Editing a nanobody against an Agatevirus integrase

The binder covers a surface of the Agatevirus integrase built from strands and a neighbouring helix, where aromatic side chains lie among arginines and small polar residues. It is a 125-residue nanobody and meets this surface mainly through its CDR2 and CDR3 loops.

Target sequence: MKASKREASFRKDGSSYFMRLKQTGNTLPQPARITIWKWYWEHVGGVQGWETTRTYNRTFEDWAYAHAVFDEILRRADKVTTQA

Starting binder sequence: QVQLVETGGGLVQAGGSLRLSCAASGRTSDIDAMAWFRQAPGTEREFVALIAVLDLAEYADSVKGRFVISRDNDKNMAYLQMNSLKSEDTAIYYCGATSDPDVDLALYARGYDYWGQGTQVTVSS

A model of the two together, with the target as the first chain:
């Protein structure tokens, strides 16, 4: 299992999101990336369904700081569904 | 198609405050980030602040603690509250918008698809 990865699903202002924190290198202080996807409902030619789009992508030079940012994002959320 | 219009520029004394506004119109639902850049004569357009999803903000080191970016998604507005202004803050301030979620690219002017006309901020000593 990848111990250097953290994921959560959350809602904010009526929208649903999925967030991933992933380590991107091993050289201290260990770079990381946070990516957020947003779910949206799409209607195309009479066909409808849920789709995702990436809405945020940011790199960090410091794994510990990236974790703090991840925590803060979840603190701002309206509803969190975290999976271990 | 997104149109951006900046307002709120003007002349202010050093130490003063000024609030810039950026109104977005058109296909605004696809905007992932909005930002402020500035340009003084003889320089390239410089990153000031951006605001992304969940009001996540980034600031240039030169403005941290003095400037605050915010957004009102219901009104499609972005704001830049500029406090403790210095003469080196004198510039034309541009609002930018992008539908690219890559915030690392959003620290650079080339990361933005749309720009406003700019608003002049002049800080007198």
């Amino acid at each position: 299992m990848k111990a250097s990865k953290r994921e959560a699903s959350f809602r904010k202002d009526g929208s649903s999101y999925f967030m991933r924190l992933k380590q991107t290198g091993n050289t201290l202080p260990q770079p990381a990336r946070i990516t957020i996807w947003k779910w949206y409902w799409e209607h195309v030619g009479g066909v409808q369904g849920w789709e995702t789009t990436r809405t945020y992508n940011r790199t960090f030079e410091d794994w510990a700081y990236a974790h703090a940012v991840f925590d803060e994002i979840l603190r701002r959320a309206d509803k969190v569904t975290t999976q271990a | 198609q997104v149109q951006l219009v900046e307002t709120g520029g003007g002349l202010v004394q050093a130490g003063g405050s000024l609030r810039l506004s950026c109104a977005a119109s058109g296909r605004t639902s696809d905007i992932d980030a909005m930002a402020w850049f500035r340009q003084a004569p003889g320089t390239e357009r410089e990153f000031v602040a951006l605001i992304a999803v969940l009001d996540l903000a980034e600031y240039a080191d030169s403005v941290k603690g003095r400037f605050v970016i915010s957004r009102d998604n219901d009104k499609n507005m972005a704001y830049l509250q500029m406090n403790s202004l210095k003469s080196e803050d004198t510039a034309i301030y541009y609002c930018g918008a992008t539908s690219d979620p890559d915030v690392d690219l959003a620290l650079y002017a080339r990361g933005y698809d749309y720009w406003g006309q700019g608003t002049q901020v002049t800080v007198s000593s």

At the start, CDR3 runs along the target strand from Arg54 to Thr59. CDR2 gathers around target Tyr56 and reaches Phe10, Lys12, Arg58 and the helix residues Ile73 and Arg76, while CDR1 meets target Thr55. Numbering is sequential along each chain, not by an antibody scheme. Each candidate is an edit of the incumbent, the best binder so far. All structures and binding verdicts are predictions from modelled interfaces, not measurements.

1. The binder is changed by E58W, and predicted binding is impaired. In the incumbent, Glu58 of CDR2 lies against target Arg58 and forms a salt bridge with it. Tryptophan has no reliable placement, and losing the negative charge is the likely cost.

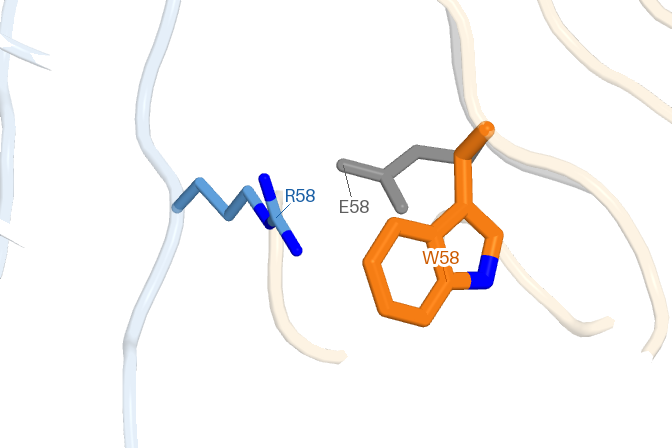
E58W overlaid on the earlier pose, with the old side chain gray, the new one orange and target Arg58 blue. Throughout, dashed lines are the polar contacts of just the one model drawn; the text follows the consensus of the predictions, so the two can differ.

2. Checked in silico, D55P looks like a downgrade. Asp55 of CDR2 only grazes target Arg76, so lost contacts explain little. Proline, whose position is uncertain, restricts the backbone and may distort the loop.

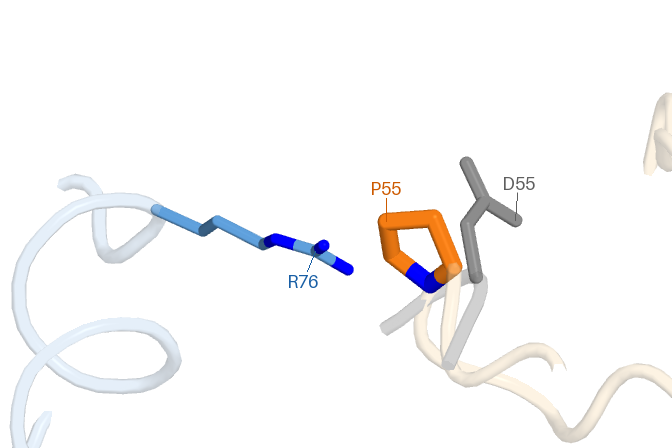
D55P overlaid on the earlier pose, beside target Arg76.

3. Scoring L54F suggests roughly unchanged binding, and the incumbent stays. Leu54 of CDR2 rests against target Phe10 and Lys12, and its backbone hydrogen-bonds to Arg76. Phenylalanine may be a passable nonpolar substitute, though its contacts cannot be assigned with confidence.

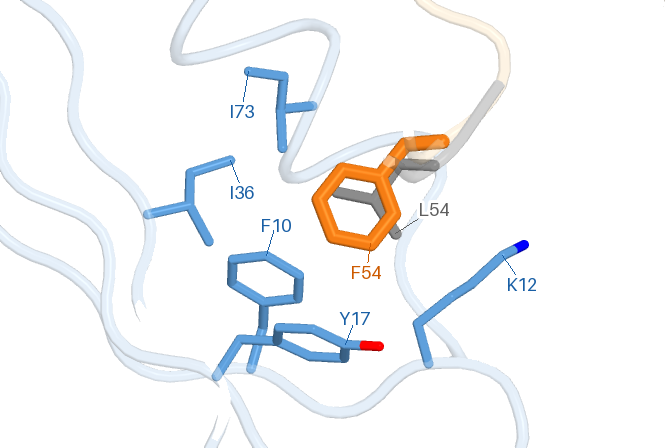
L54F among target Phe10, Lys12, Tyr17, Ile36 and Ile73.

4. Bearing D104T, the binder is predicted to bind less strongly. Asp104 of CDR3 contacts target Arg58 and Thr59, hydrogen-bonding to the latter's backbone and side chain. Threonine's placement is unresolved, but a neutral hydroxyl probably cannot reproduce the carboxylate's bonds.

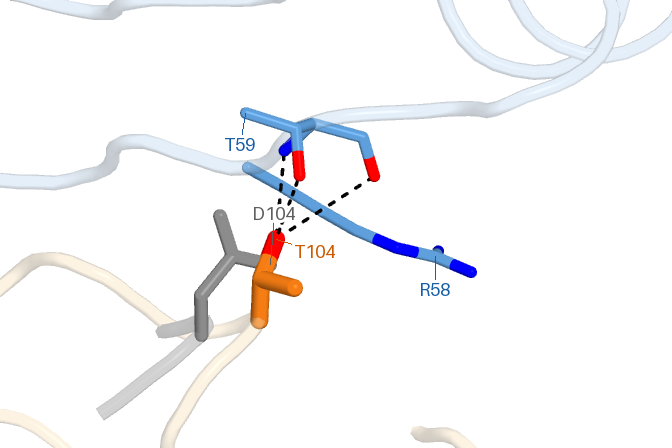
D104T with target Arg58 and Thr59.

5. The L56G candidate is computed to be a worse binder than the incumbent. Leu56 of CDR2 bridges target Tyr56 on the strand and Ile73 on the helix. No dependable geometry emerges for glycine, which presumably leaves that hydrophobic space empty.

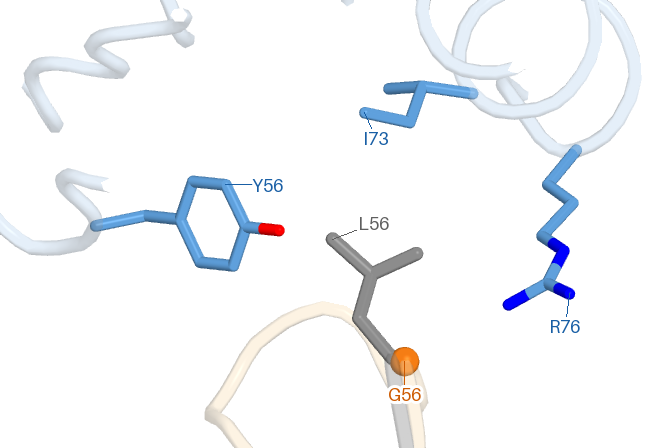
L56G overlaid on the earlier pose, with target Tyr56, Ile73 and Arg76.

6. Against the incumbent, V53L loses on predicted affinity. Val53 of CDR2 fits against target Thr55 and Tyr56, whereas leucine has no settled position. Both are hydrophobic, so the site may prefer valine's shorter, beta-branched shape.

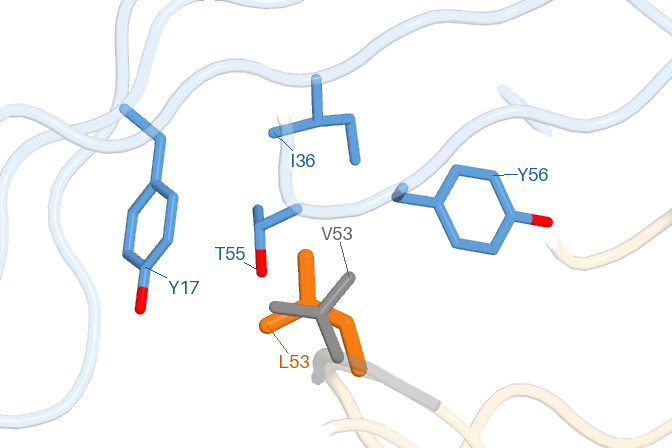
V53L with target Tyr17, Ile36, Thr55 and Tyr56.

7. The binder takes the edit L56D, and modelled binding suffers. Aspartate is not reliably placed where Leu56 meets target Tyr56 and Ile73. As with glycine, nonpolar contact is probably lost, and burying a charge could add a penalty.

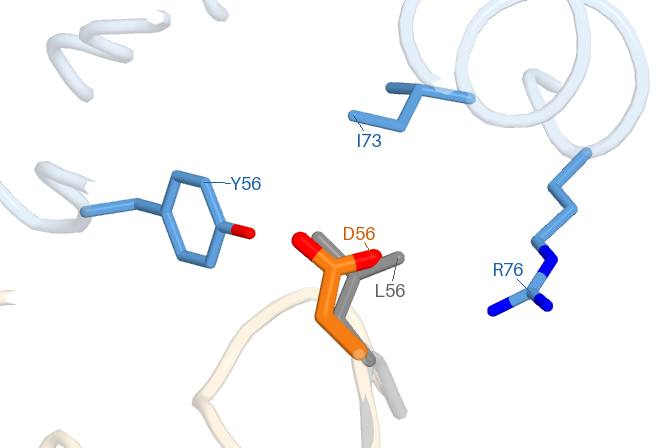
L56D overlaid on the earlier pose, with target Tyr56, Ile73 and Arg76.

8. An in silico check of D102H points to a downgrade. Asp102 of CDR3 merely brushes target Asn57, and histidine's arrangement is unclear. The contacts do not explain this loss.

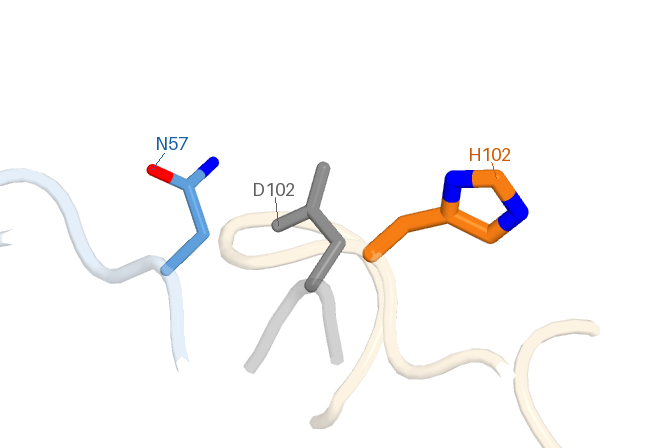
D102H overlaid on the earlier pose, beside target Asn57.

9. Scoring D55Q suggests better binding, and this candidate becomes the incumbent. Where Asp55 hardly reaches target Arg76, Gln55 hydrogen-bonds to it through its own backbone. Since the bond does not use the new side chain, glutamine may help by letting CDR2 settle differently against the helix, which proline might prevent.

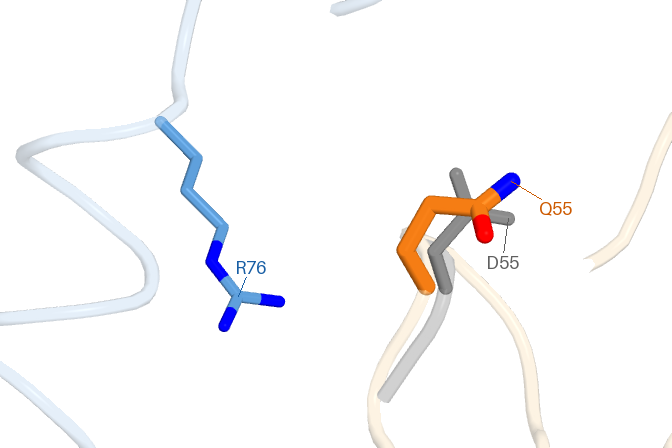
D55Q beside target Arg76.

10. Bearing E58K, the binder is expected to bind far less strongly. The edit removes the acid that pairs with target Arg58. Lysine's position is uncertain, but its positive charge probably repels the arginine. Together with E58W, this argues for keeping the salt bridge.

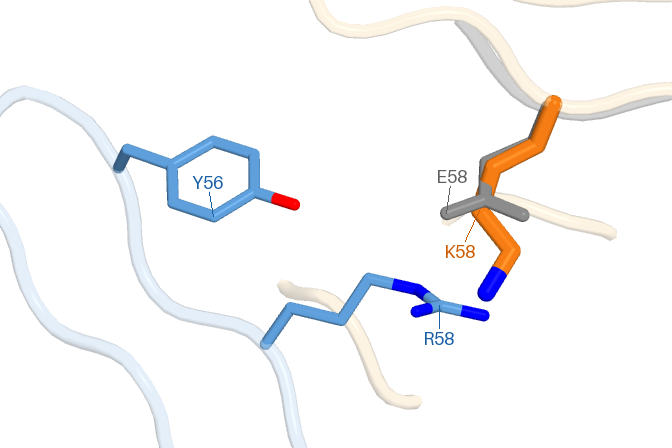
E58K overlaid on the earlier pose, with target Tyr56 and Arg58.

11. The P101T candidate is predicted to be a worse binder than the incumbent. Pro101 of CDR3 lies across target Arg54, Thr55 and Tyr56 and shares a main-chain hydrogen bond with Asn57. Threonine yields no trustworthy geometry. The proline ring may both supply contact surface and hold the backbone ready for pairing.

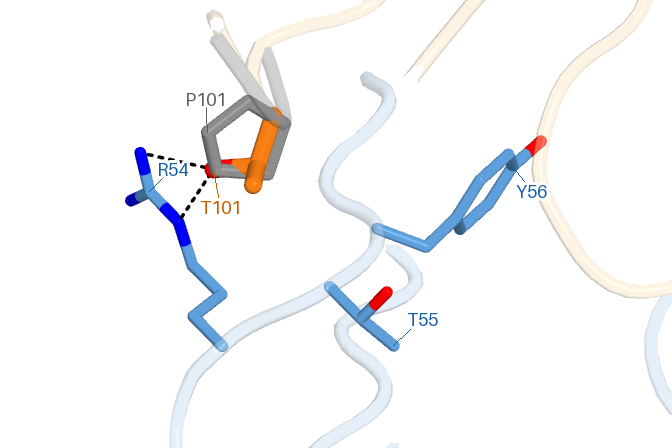
P101T with target Arg54, Thr55 and Tyr56.

12. Against the incumbent, A33I wins on predicted affinity and is carried forward with D55Q. Neither alanine nor isoleucine at this CDR1 position keeps steady contact with the target, but binder Val103 gains a packing contact with target Asn57. The benefit seems indirect, perhaps because the larger side chain supports the binding loops.

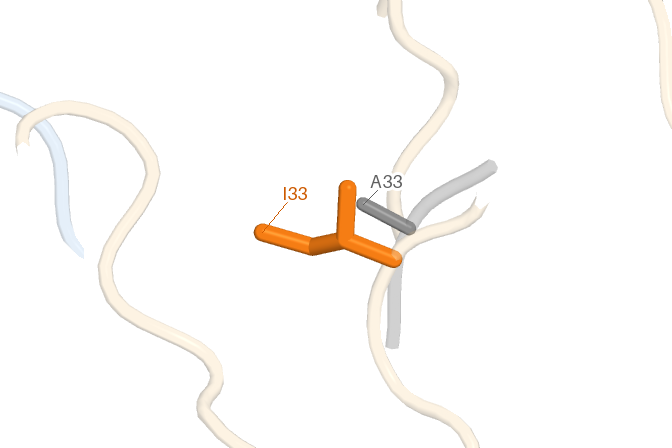
A33I, with no target residue near enough to be drawn.

13. The binder is changed by L54Y, and a large predicted impairment follows. In this incumbent, Leu54 nestles against target Phe10, Lys12 and Tyr17. Tyrosine cannot be placed with confidence. Phenylalanine is tolerated in candidate 3, so the added hydroxyl is a plausible culprit, although that comparison uses an earlier incumbent.

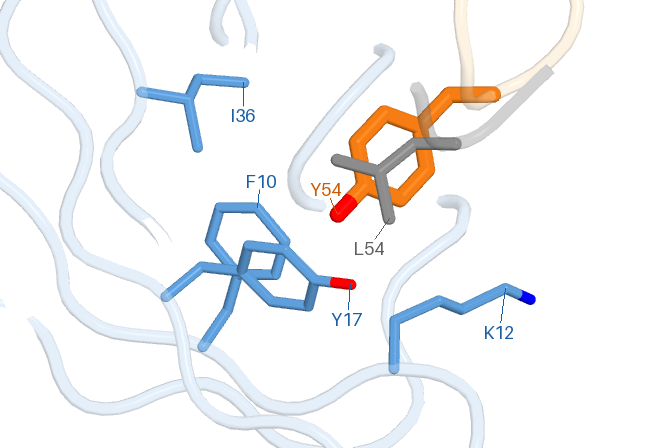
L54Y with target Phe10, Lys12, Tyr17 and Ile36.

14. Checked in silico, L54E looks like a major downgrade. It gives up the same leucine contacts, with no clear placement for glutamate. Despite nearby target Lys12, the patch formed with Phe10 and Tyr17 appears to want a nonpolar partner, which also fits the phenylalanine and tyrosine results.

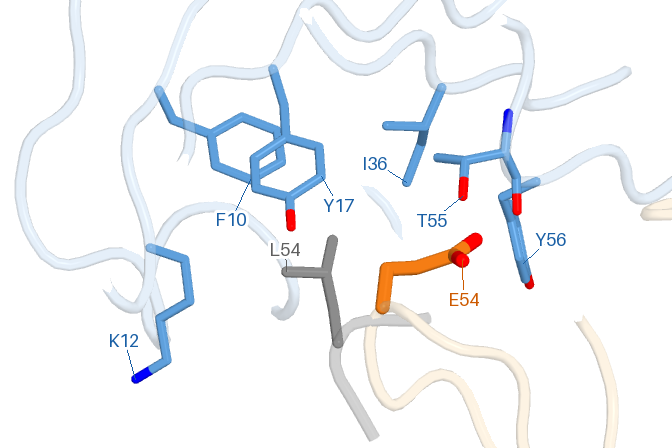
L54E overlaid on the earlier pose, with target residues including Phe10, Lys12 and Tyr17.

15. Scoring D32N suggests better binding, and the edit joins D55Q and A33I in the incumbent. Asp32 of CDR1, hydrogen-bonded to target Thr55 at the start, by now only skims it. Asn32 bonds to both the backbone and the side chain of Thr55. An amide can donate hydrogen bonds as well as accept them, which likely suits this strand better.

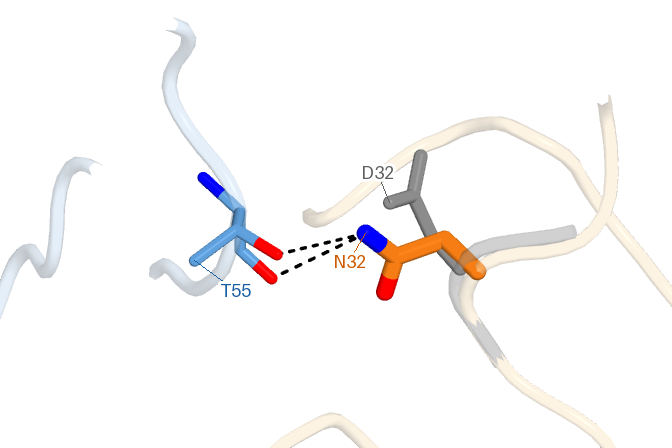
D32N beside target Thr55.

16. Bearing V103L, the binder is modelled to bind far less strongly. Like valine, Leu103 of CDR3 touches target Tyr56 and Arg58 and makes a main-chain hydrogen bond with Asn57, but its packing against Asn57 is gone. Binder Asp104 also loses contact with target Arg58. Binder Gln55 regains its backbone bond to target Arg76, absent in the incumbent, without rescuing the candidate. The longer side chain probably disturbs the fit of CDR3 along the strand.

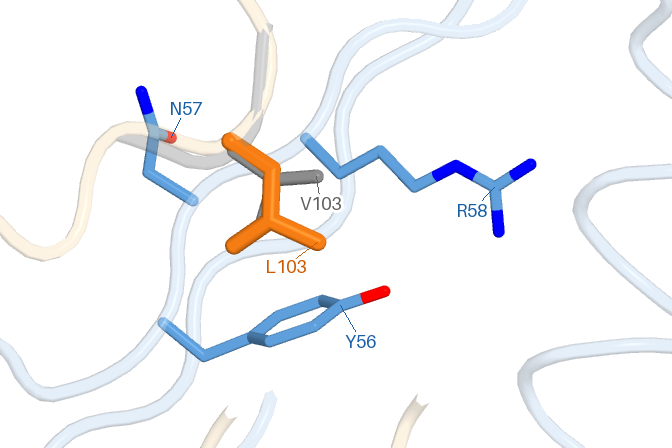
V103L with target Tyr56, Asn57 and Arg58.

17. The L56F candidate is computed to be a far worse binder than the incumbent. Phenylalanine finds no convincing position where Leu56 spans target Tyr56 and Ile73, and its rigid ring may be too bulky. With the glycine and aspartate results, this suggests a site selective for both size and hydrophobicity.

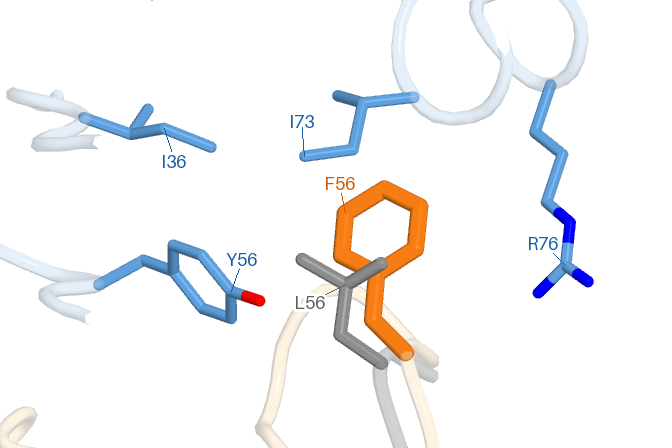
L56F with target Ile36, Tyr56, Ile73 and Arg76.

The best design is candidate 15, carrying D32N, A33I and D55Q. It is predicted to bind far better than the starting nanobody, and its interface is modelled with moderate confidence.

Final binder sequence: QVQLVETGGGLVQAGGSLRLSCAASGRTSDINIMAWFRQAPGTEREFVALIAVLQLAEYADSVKGRFVISRDNDKNMAYLQMNSLKSEDTAIYYCGATSDPDVDLALYARGYDYWGQGTQVTVSS

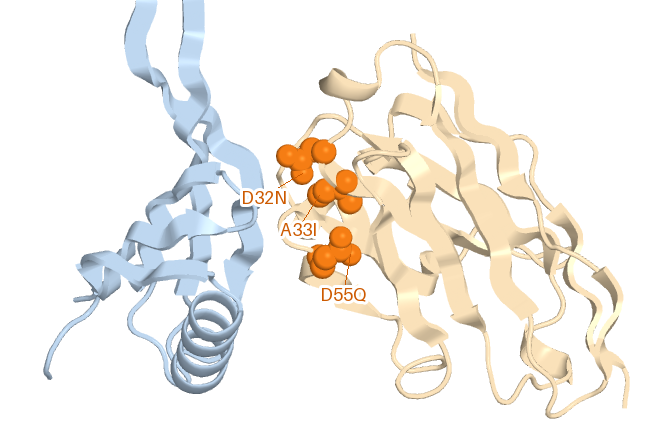
The final complex, with the target pale blue, the binder pale orange and the side chains changed by D32N, A33I and D55Q as orange spheres.

The predictions favor a binder that surrounds target Tyr56 with closely fitted nonpolar side chains: Ala52, Val53 and Leu56 in CDR2, and Pro101 and Val103 in CDR3, whose backbones also pair with target Asn57. Binder position 54 needs a nonpolar residue for the patch at target Phe10, Lys12 and Tyr17. Around this core, they favor binder Glu58 opposite target Arg58, Asp104 against target Thr59, and an amide at position 32 for target Thr55. Binder Ile33 and Gln55 seem to help indirectly, as neither holds a steady target contact in the final model.

The predictions disfavor enlarging binder positions 53, 56 or 103, stripping the side chain from 56, putting polar groups at 54 or 56, and giving up Pro101 or the acids at 58 and 104, especially by reversing the charge at 58. Proline at 55 and histidine at 102 are also disfavored, so a position with little target contact is not necessarily free to change.